# Nanobody mutants against a Caballeronia response regulator receiver protein

Target, a response regulator receiver protein from Caballeronia: MGNEHRNARAAVWTSRRVTRGTSKIRVLVVDDNVSAAQALATYLSLEGMECEAAFGGHAAVSVATEFRPHVILMDISMPDCDGYQAALALRGDARTKEVAIVAFTAFDEAELRQHVVDHEFDAYCQKGQAPSRLATLVTLFAH

Starting nanobody, numbered sequentially along the chain: EVQLVESGGGLVQAGGSLRLSCVASGISIKDDVMAWYRQPPGNERDWVATISGGNPTYADSVKGRFTVSRDNAKNTLYLQMNSLEPEDTATYYCWDLDDDIWGQGTLVTVSS

The two are predicted to dock like this:
Amino acid sequence: MGNEHRNARAAVWTSRRVTRGTSKIRVLVVDDNVSAAQALATYLSLEGMECEAAFGGHAAVSVATEFRPHVILMDISMPDCDGYQAALALRGDARTKEVAIVAFTAFDEAELRQHVVDHEFDAYCQKGQAPSRLATLVTLFAH
Amino acid sequence: EVQLVESGGGLVQAGGSLRLSCVASGISIKDDVMAWYRQPPGNERDWVATISGGNPTYADSVKGRFTVSRDNAKNTLYLQMNSLEPEDTATYYCWDLDDDIWGQGTLVTVSS
Repeated sequence: MGNEHRNARAAVWTSRRVTRGTSKIRVLVVDDNVSAAQALATYLSLEGMECEAAFGGHAAVSVATEFRPHVILMDISMPDCDGYQAALALRGDARTKEVAIVAFTAFDEAELRQHVVDHEFDAYCQKGQAPSRLATLVTLFAH
Repeated sequence: EVQLVESGGGLVQAGGSLRLSCVASGISIKDDVMAWYRQPPGNERDWVATISGGNPTYADSVKGRFTVSRDNAKNTLYLQMNSLEPEDTATYYCWDLDDDIWGQGTLVTVSS
């Protein structure tokens, strides 16, 4: 309950790793908050990644098939198509089923775990942390 | 100063075992996502194992042979390496994801 430092961390759930060879890491940032998505994508681009933003779950699925990200940073609470639905859709499509998906959410980890069934997400990172934490997590999954 | 220091590397014959240690100072690794990487001579750094909240994950090439663990009282991450093969020859690095800090590495050489 009063564990603010511990609960604001990342957690790794799977052994998935996506090979990028010598190319830049491609990251898709998904958040219905346009300004937040664009700011994070800009930050990661300045860190040497190739980034696109999508502003909802349906858009995430569409953009992912063309952009071919190595890692998706997926907000959960989005209108019309939430992060759970988007992740399931991505896993059901042969073009995107192997992408690393990081849940990036205000929810705590225990709550998120209650809603996932079969490794739809590879990792968790709680919102409210320095964006550098996300950059290091992205680096773990795309080498 | 914040440091991760690996130790326990050395020369070992194929089939042998080694235990690597990664001692943290200046930070607590309790509850951090920690990982082991290795860099074979002349090659890129490869992921070996991760531990997150007591949940270990492993690269396919080491699964069943290597075990990652953590001793919070000693602020130390371990990698137990059994059934070593010449292909395991590399410099092994410890990484704290939460603080984005790498150790200096410890060399493991596995002779046939």

All structures and binding effects here came from computation, not measurement.

## D32L

The D32L mutant was predicted to bind more weakly than the starting design, which remained the reference. Neither Asp32 nor Leu32 in CDR1 touched the target steadily. However, Leu97 in CDR3 lost its backbone hydrogen bond to target Thr136 and its contact with target Leu140, suggesting an indirect effect.

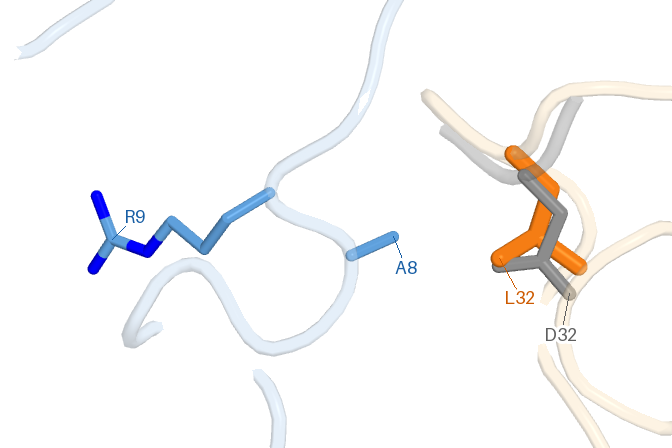
D32L near target Ala8 and Arg9, with the old side chain gray, the new one orange and target residues blue. Each close-up shows one of several predicted models, with close polar atoms joined by dashes; the discussion ignores those that don't recur across predictions.

## K30E and T57L

Together, K30E and T57L improved predicted binding and became the reference. In CDR2, Thr57 had rested against target Thr14 and Ser15; the larger, nonpolar Leu57 covered Val12, Trp13 and Thr14. That plausibly outweighed the binder's lost hydrogen bond from Asn55 to the target's Val12 backbone. CDR1 position 30 made no steady contact either way, but neither swap was tested alone.

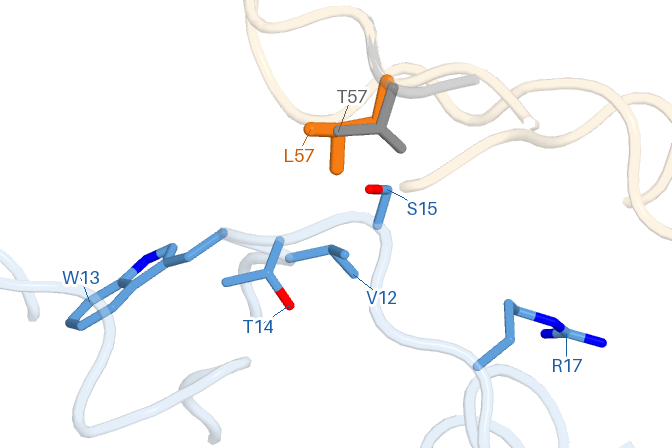
T57L beside target Val12, Trp13, Thr14, Ser15 and Arg17.

## L57K, Y58L and D100P

The mutant carrying L57K, Y58L and D100P came out far behind in the prediction and could not be placed reliably. In the reference, Leu57 covered target Val12 to Thr14, neighboring Tyr58 grazed target Ser15, and CDR3's Asp100 met target Thr136. A charge on the partly nonpolar patch or a proline constraining CDR3 could each have contributed.

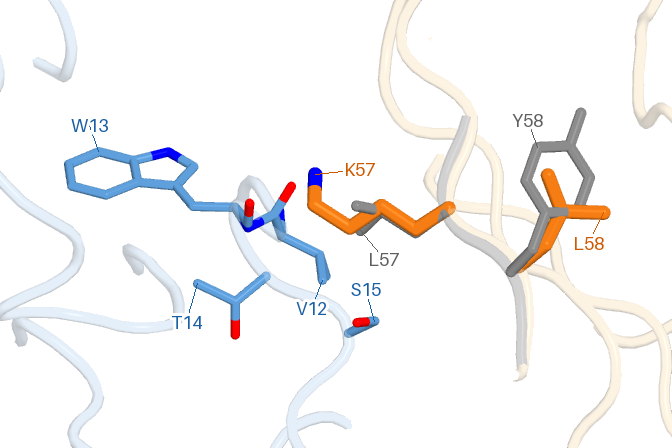
L57K and Y58L overlaid on the earlier pose, with target Val12 to Ser15.

## G26Y and L97S

Predicted binding was greatly reduced by G26Y with L97S, and the binding mode was uncertain. Gly26 in CDR1 had made no steady contact, whereas Leu97 had nestled against the target's helical Thr136, Leu137 and Leu140. Serine offers little nonpolar surface, a likely cost, though the swaps were not separated.

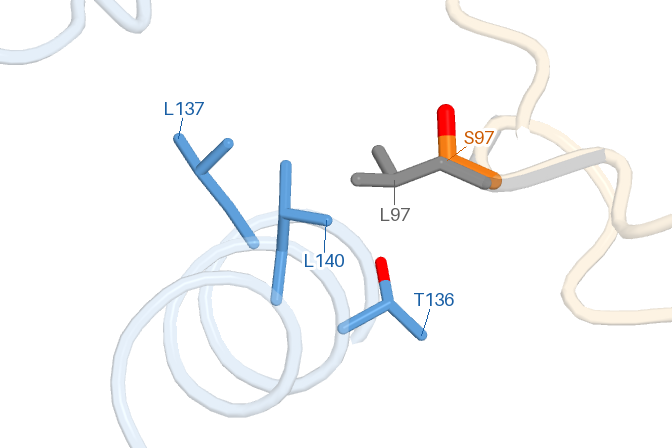
L97S overlaid on the earlier pose, with target Thr136, Leu137 and Leu140.

## S28D and D31Y

S28D and D31Y left predicted binding essentially unchanged, and the reference stood. In CDR1, Asp28 brushed target Arg6 where serine had made no steady contact, and Tyr31 leaned on Arg6 where aspartate had met Ala8. The binder's Leu97 lost target Leu140. These changes brought no net gain.

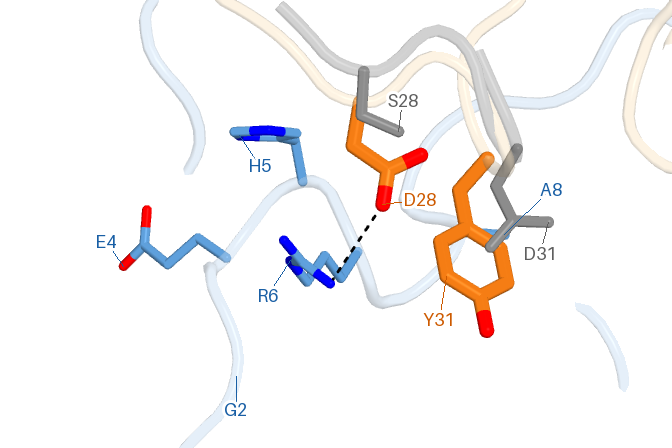
D31Y and S28D near target Gly2, Glu4, His5, Arg6 and Ala8.

## D32L on the K30E/T57L background

D32L was again predicted to be harmful. Position 32 still made no steady contact, but the binder lost Asp31's contact with target Ala8, Trp95's with target Leu140, and Leu97's hydrogen bond to target Thr136. Asp32 may have helped position the surrounding loops.

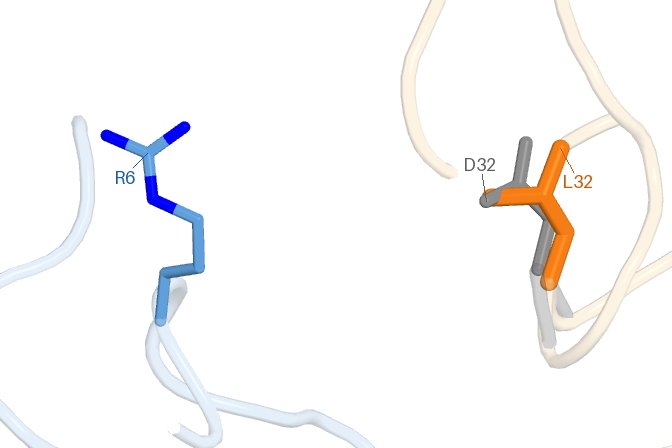
D32L with target Arg6.

## G26Q, T50K and D100E

The predicted effect of G26Q, T50K and D100E was strongly negative, with no dependable placement on the target. Thr50 in CDR2 had lain against target Val12, Asp100 had met target Thr136, and Gly26 had lacked steady contacts. A long, charged lysine may have fitted poorly beside Val12, but its share was unresolved.

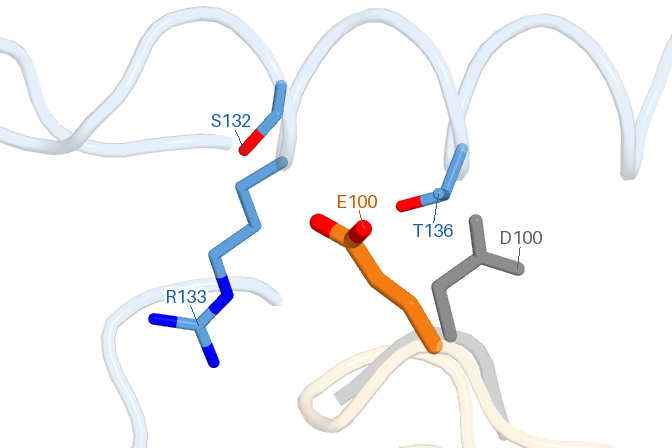
D100E overlaid on the earlier pose, with target Ser132, Arg133 and Thr136.

## W95T, D99Y and D100S

With W95T, D99Y and D100S in CDR3, the mutant was predicted to bind much more weakly, and its pose was unreliable. Trp95 had spanned target Thr136 and Leu140, Asp100 had touched Thr136, and Asp99 had no steady partner. Losing the broad tryptophan ring was one plausible cause.

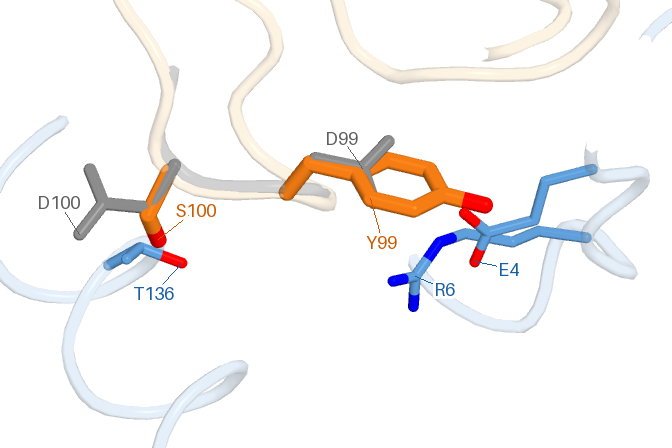
D100S and D99Y overlaid on the earlier pose, with target Glu4, Arg6 and Thr136.

## S52D, L57T and D99A

S52D, L57T and D99A fell far behind in the prediction, yielding no trustworthy complex. Ser52 in CDR2 had hydrogen-bonded to the backbone of target Val12, a role a charged aspartate might fill poorly. L57T also removed the leucine covering that strand, while D99A changed a residue without steady contacts.

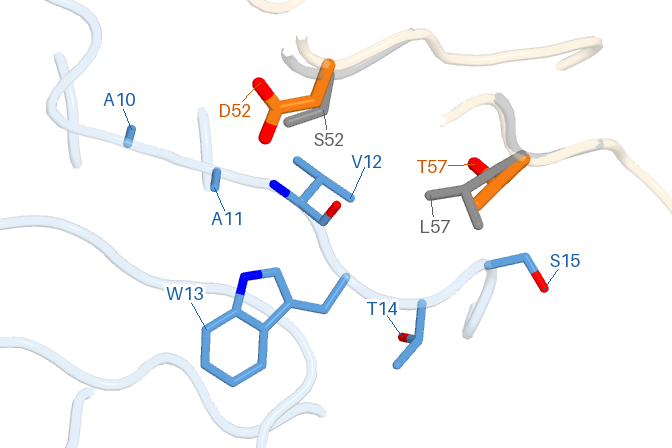
L57T and S52D overlaid on the earlier pose, with target Ala10 to Ser15.

## V33I

V33I came out ahead in the prediction and became the reference. Val33 in CDR1 had touched only target Val12; Ile33 reached Ala10, Ala11 and Val12. The extra carbon apparently suited this nonpolar strand, even though the binder's Asp31 lost target Ala8.

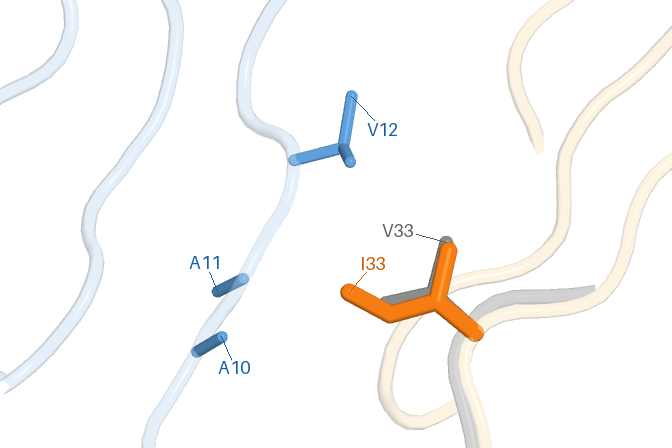
V33I beside target Ala10, Ala11 and Val12.

## S52M and L97K

Combining S52M and L97K sharply reduced predicted binding and left the pose unresolved. Methionine lacks the hydroxyl with which Ser52 could bond to the target's Val12 backbone. Lysine put a charge where Leu97 had met target Leu137 and Leu140. Either could have been responsible.

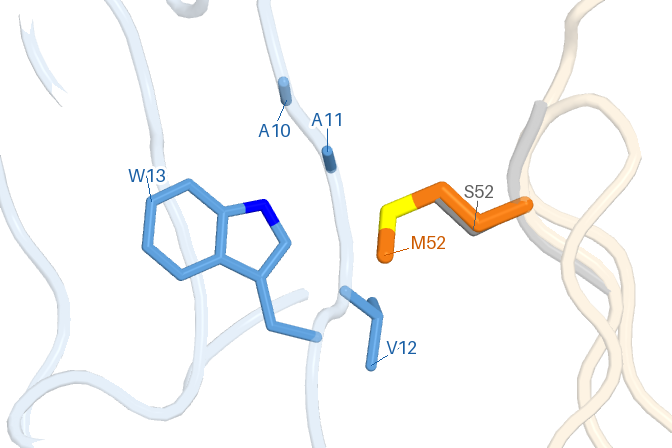
S52M overlaid on the earlier pose, with target Ala10 to Trp13.

## D31N, I33V and D100H

The mutant with D31N, I33V and D100H was predicted to bind more tightly and became the reference. Asn31 grazed target Ala8 instead of Asn7, the restored Val33 kept target Ala11 and Val12, and His100 touched target Thr136 more lightly than aspartate had.

Elsewhere, the binder's Asp32 gained a salt bridge to target Arg133, framework Tyr37 reached target Leu140, and Leu97 met Arg133. Leu97 gave up Leu140 and its hydrogen bond to target Thr136, and Leu57 lost target Trp13. This rearrangement may explain the gain, which no single swap could claim.

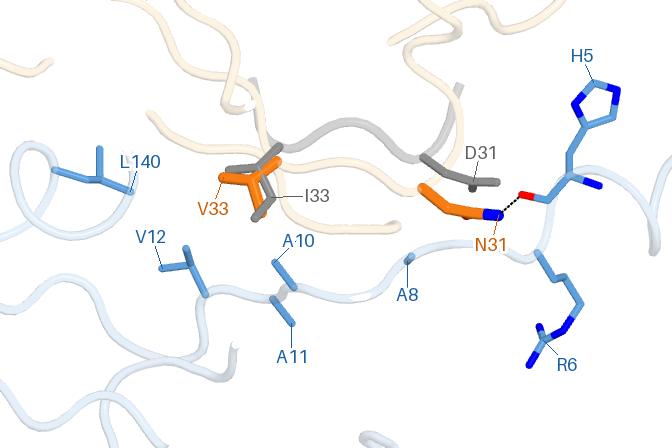
I33V and D31N with target His5, Arg6, Ala8, Ala10 to Val12, and Leu140.

## T50I

T50I alone was predicted to be very harmful. Ile50 kept target Val12 and added Leu140, but the pose shifted. Framework Asp46 and Trp47 gained polar bonds to target Arg17, and Trp47 another to the Leu140 backbone. Meanwhile, the binder's Asp32, Val33 and Tyr37 lost target Arg133, Val12 and Leu140, respectively. The new contacts apparently did not compensate.

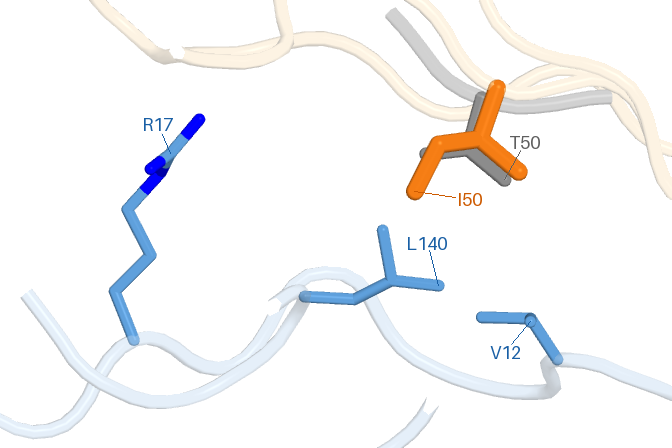
T50I among target Val12, Arg17 and Leu140.

## E30H, N55Y and L97N

E30H, N55Y and L97N came out behind in the prediction, in a different pose. Asn97 hydrogen-bonded to the backbone of target Ser62, away from leucine's partners Arg133, Thr136 and Leu137. Tyr55 met target Leu88 and Ala89, whereas asparagine had skimmed Val12. Position 30 still lacked steady contacts. Losing a nonpolar anchor may have encouraged the move.

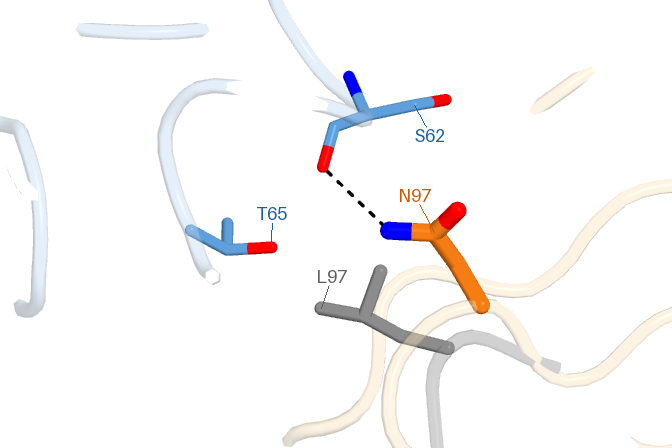
L97N with target Ser62 and Thr65, the old binder overlaid on the new pose.

## L97I and D98N

Predicted binding dropped steeply with L97I and D98N in CDR3. Ile97 retained only target Leu137, losing Arg133 and Thr136. Neutral Asn98 replaced a salt bridge to Arg133 with a backbone hydrogen bond, and the binder's Asp32 lost its bridge too. Both shape and charge may have mattered.

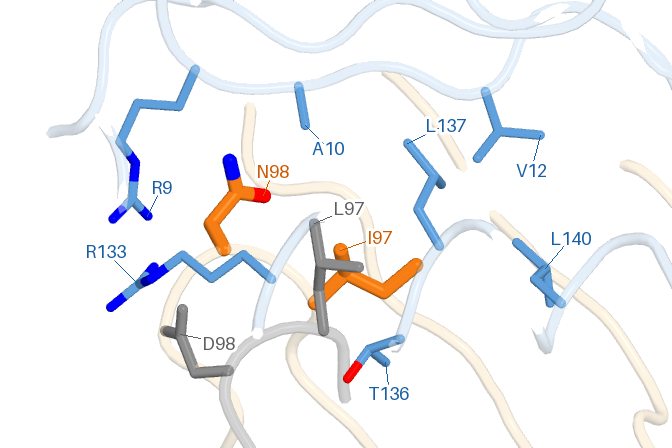
L97I and D98N with target Arg9, Ala10, Val12, Arg133, Thr136, Leu137 and Leu140.

## T50N

The predicted effect of T50N was strongly negative. Asn50 hydrogen-bonded to target Arg17 but gave up threonine's contact with Val12. The binder's Leu57 regained target Trp13, while Asp32 lost its bridge to target Arg133. With both isoleucine and asparagine faring poorly, threonine's compact, partly polar shape seemed important.

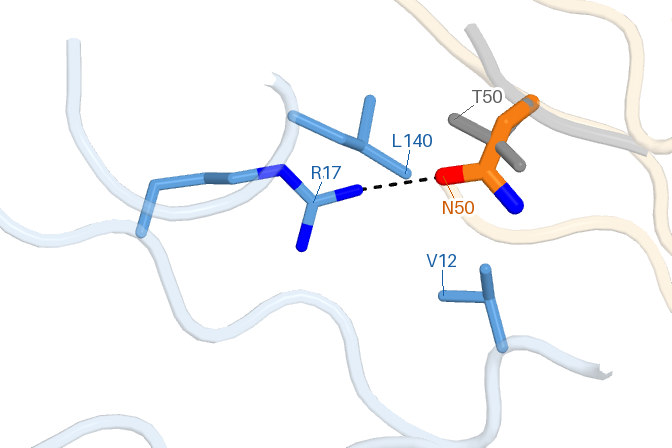
T50N among target Val12, Arg17 and Leu140.

## S28R, T50V and D98T

The S28R, T50V and D98T mutant was predicted to bind far more weakly. Position 28 made no steady contact, and Val50 preserved the contact with target Val12. Thr98 offered target Arg133 a hydrogen bond in place of a salt bridge. Framework Asp46 gained bonds to target Arg17 and His143, and Trp47 to Arg17. The lost charge or the missing hydroxyl at position 50 might have outweighed these.

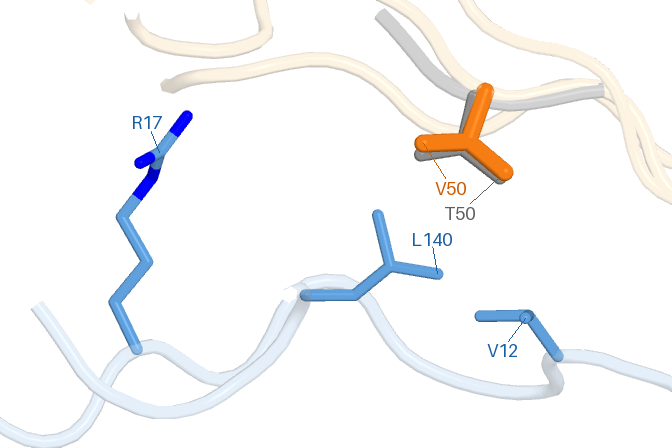
T50V among target Val12, Arg17 and Leu140.

## E30G, N55S and H100D

E30G, N55S and H100D greatly reduced predicted binding, and no reliable pose emerged. Glu30 had made no steady contact, while Asn55 and His100 had only skimmed target Val12 and Thr136, respectively. Such light contacts did not explain the size of the loss.

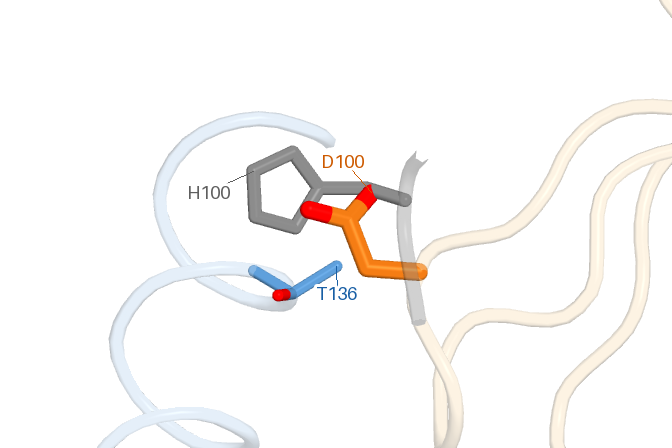
H100D overlaid on the earlier pose, with target Thr136.

## The final design and what the target wants

The best design carried K30E, D31N, T57L and D100H. It came out far ahead of the start in the prediction, with a confidently modelled interface.

Final sequence: EVQLVESGGGLVQAGGSLRLSCVASGISIENDVMAWYRQPPGNERDWVATISGGNPLYADSVKGRFTVSRDNAKNTLYLQMNSLEPEDTATYYCWDLDDHIWGQGTLVTVSS

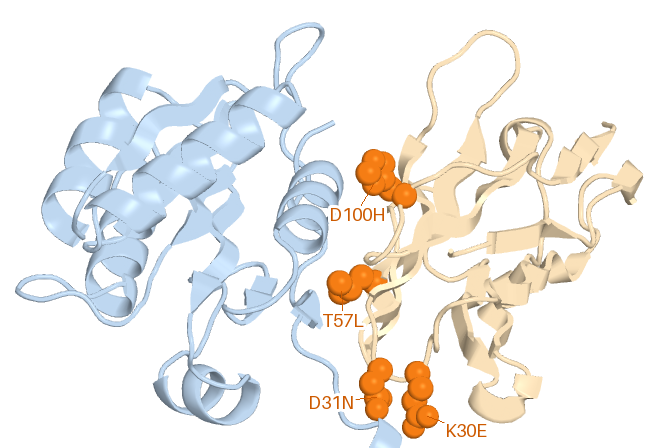
The final complex, with the target pale blue, the binder pale orange and side chains differing from the start as orange spheres.

The predictions favored a binder gripping two target surfaces. Along the target's Ala11 to Thr14 stretch, they favored valine or isoleucine at binder position 33, leucine at 57, threonine at 50, and a small hydrogen-bonding serine at 52. Framework Trp47 lay against target Ser15 and Arg17.

On the target's helix, they favored aromatic Tyr37 and Trp95 against Leu140, leucine at 97 against Thr136 and Leu137, and negative charges at binder positions 32 and 98 paired with Arg133.

The clearest swaps to avoid were leucine at 32 and isoleucine or asparagine at 50, each predicted to be harmful alone. Replacing Ser52, Trp95, Leu97 or Asp98 was also disfavored, though only ever in combination with other swaps. Extra contacts did not help predicted binding when they came at the expense of this arrangement.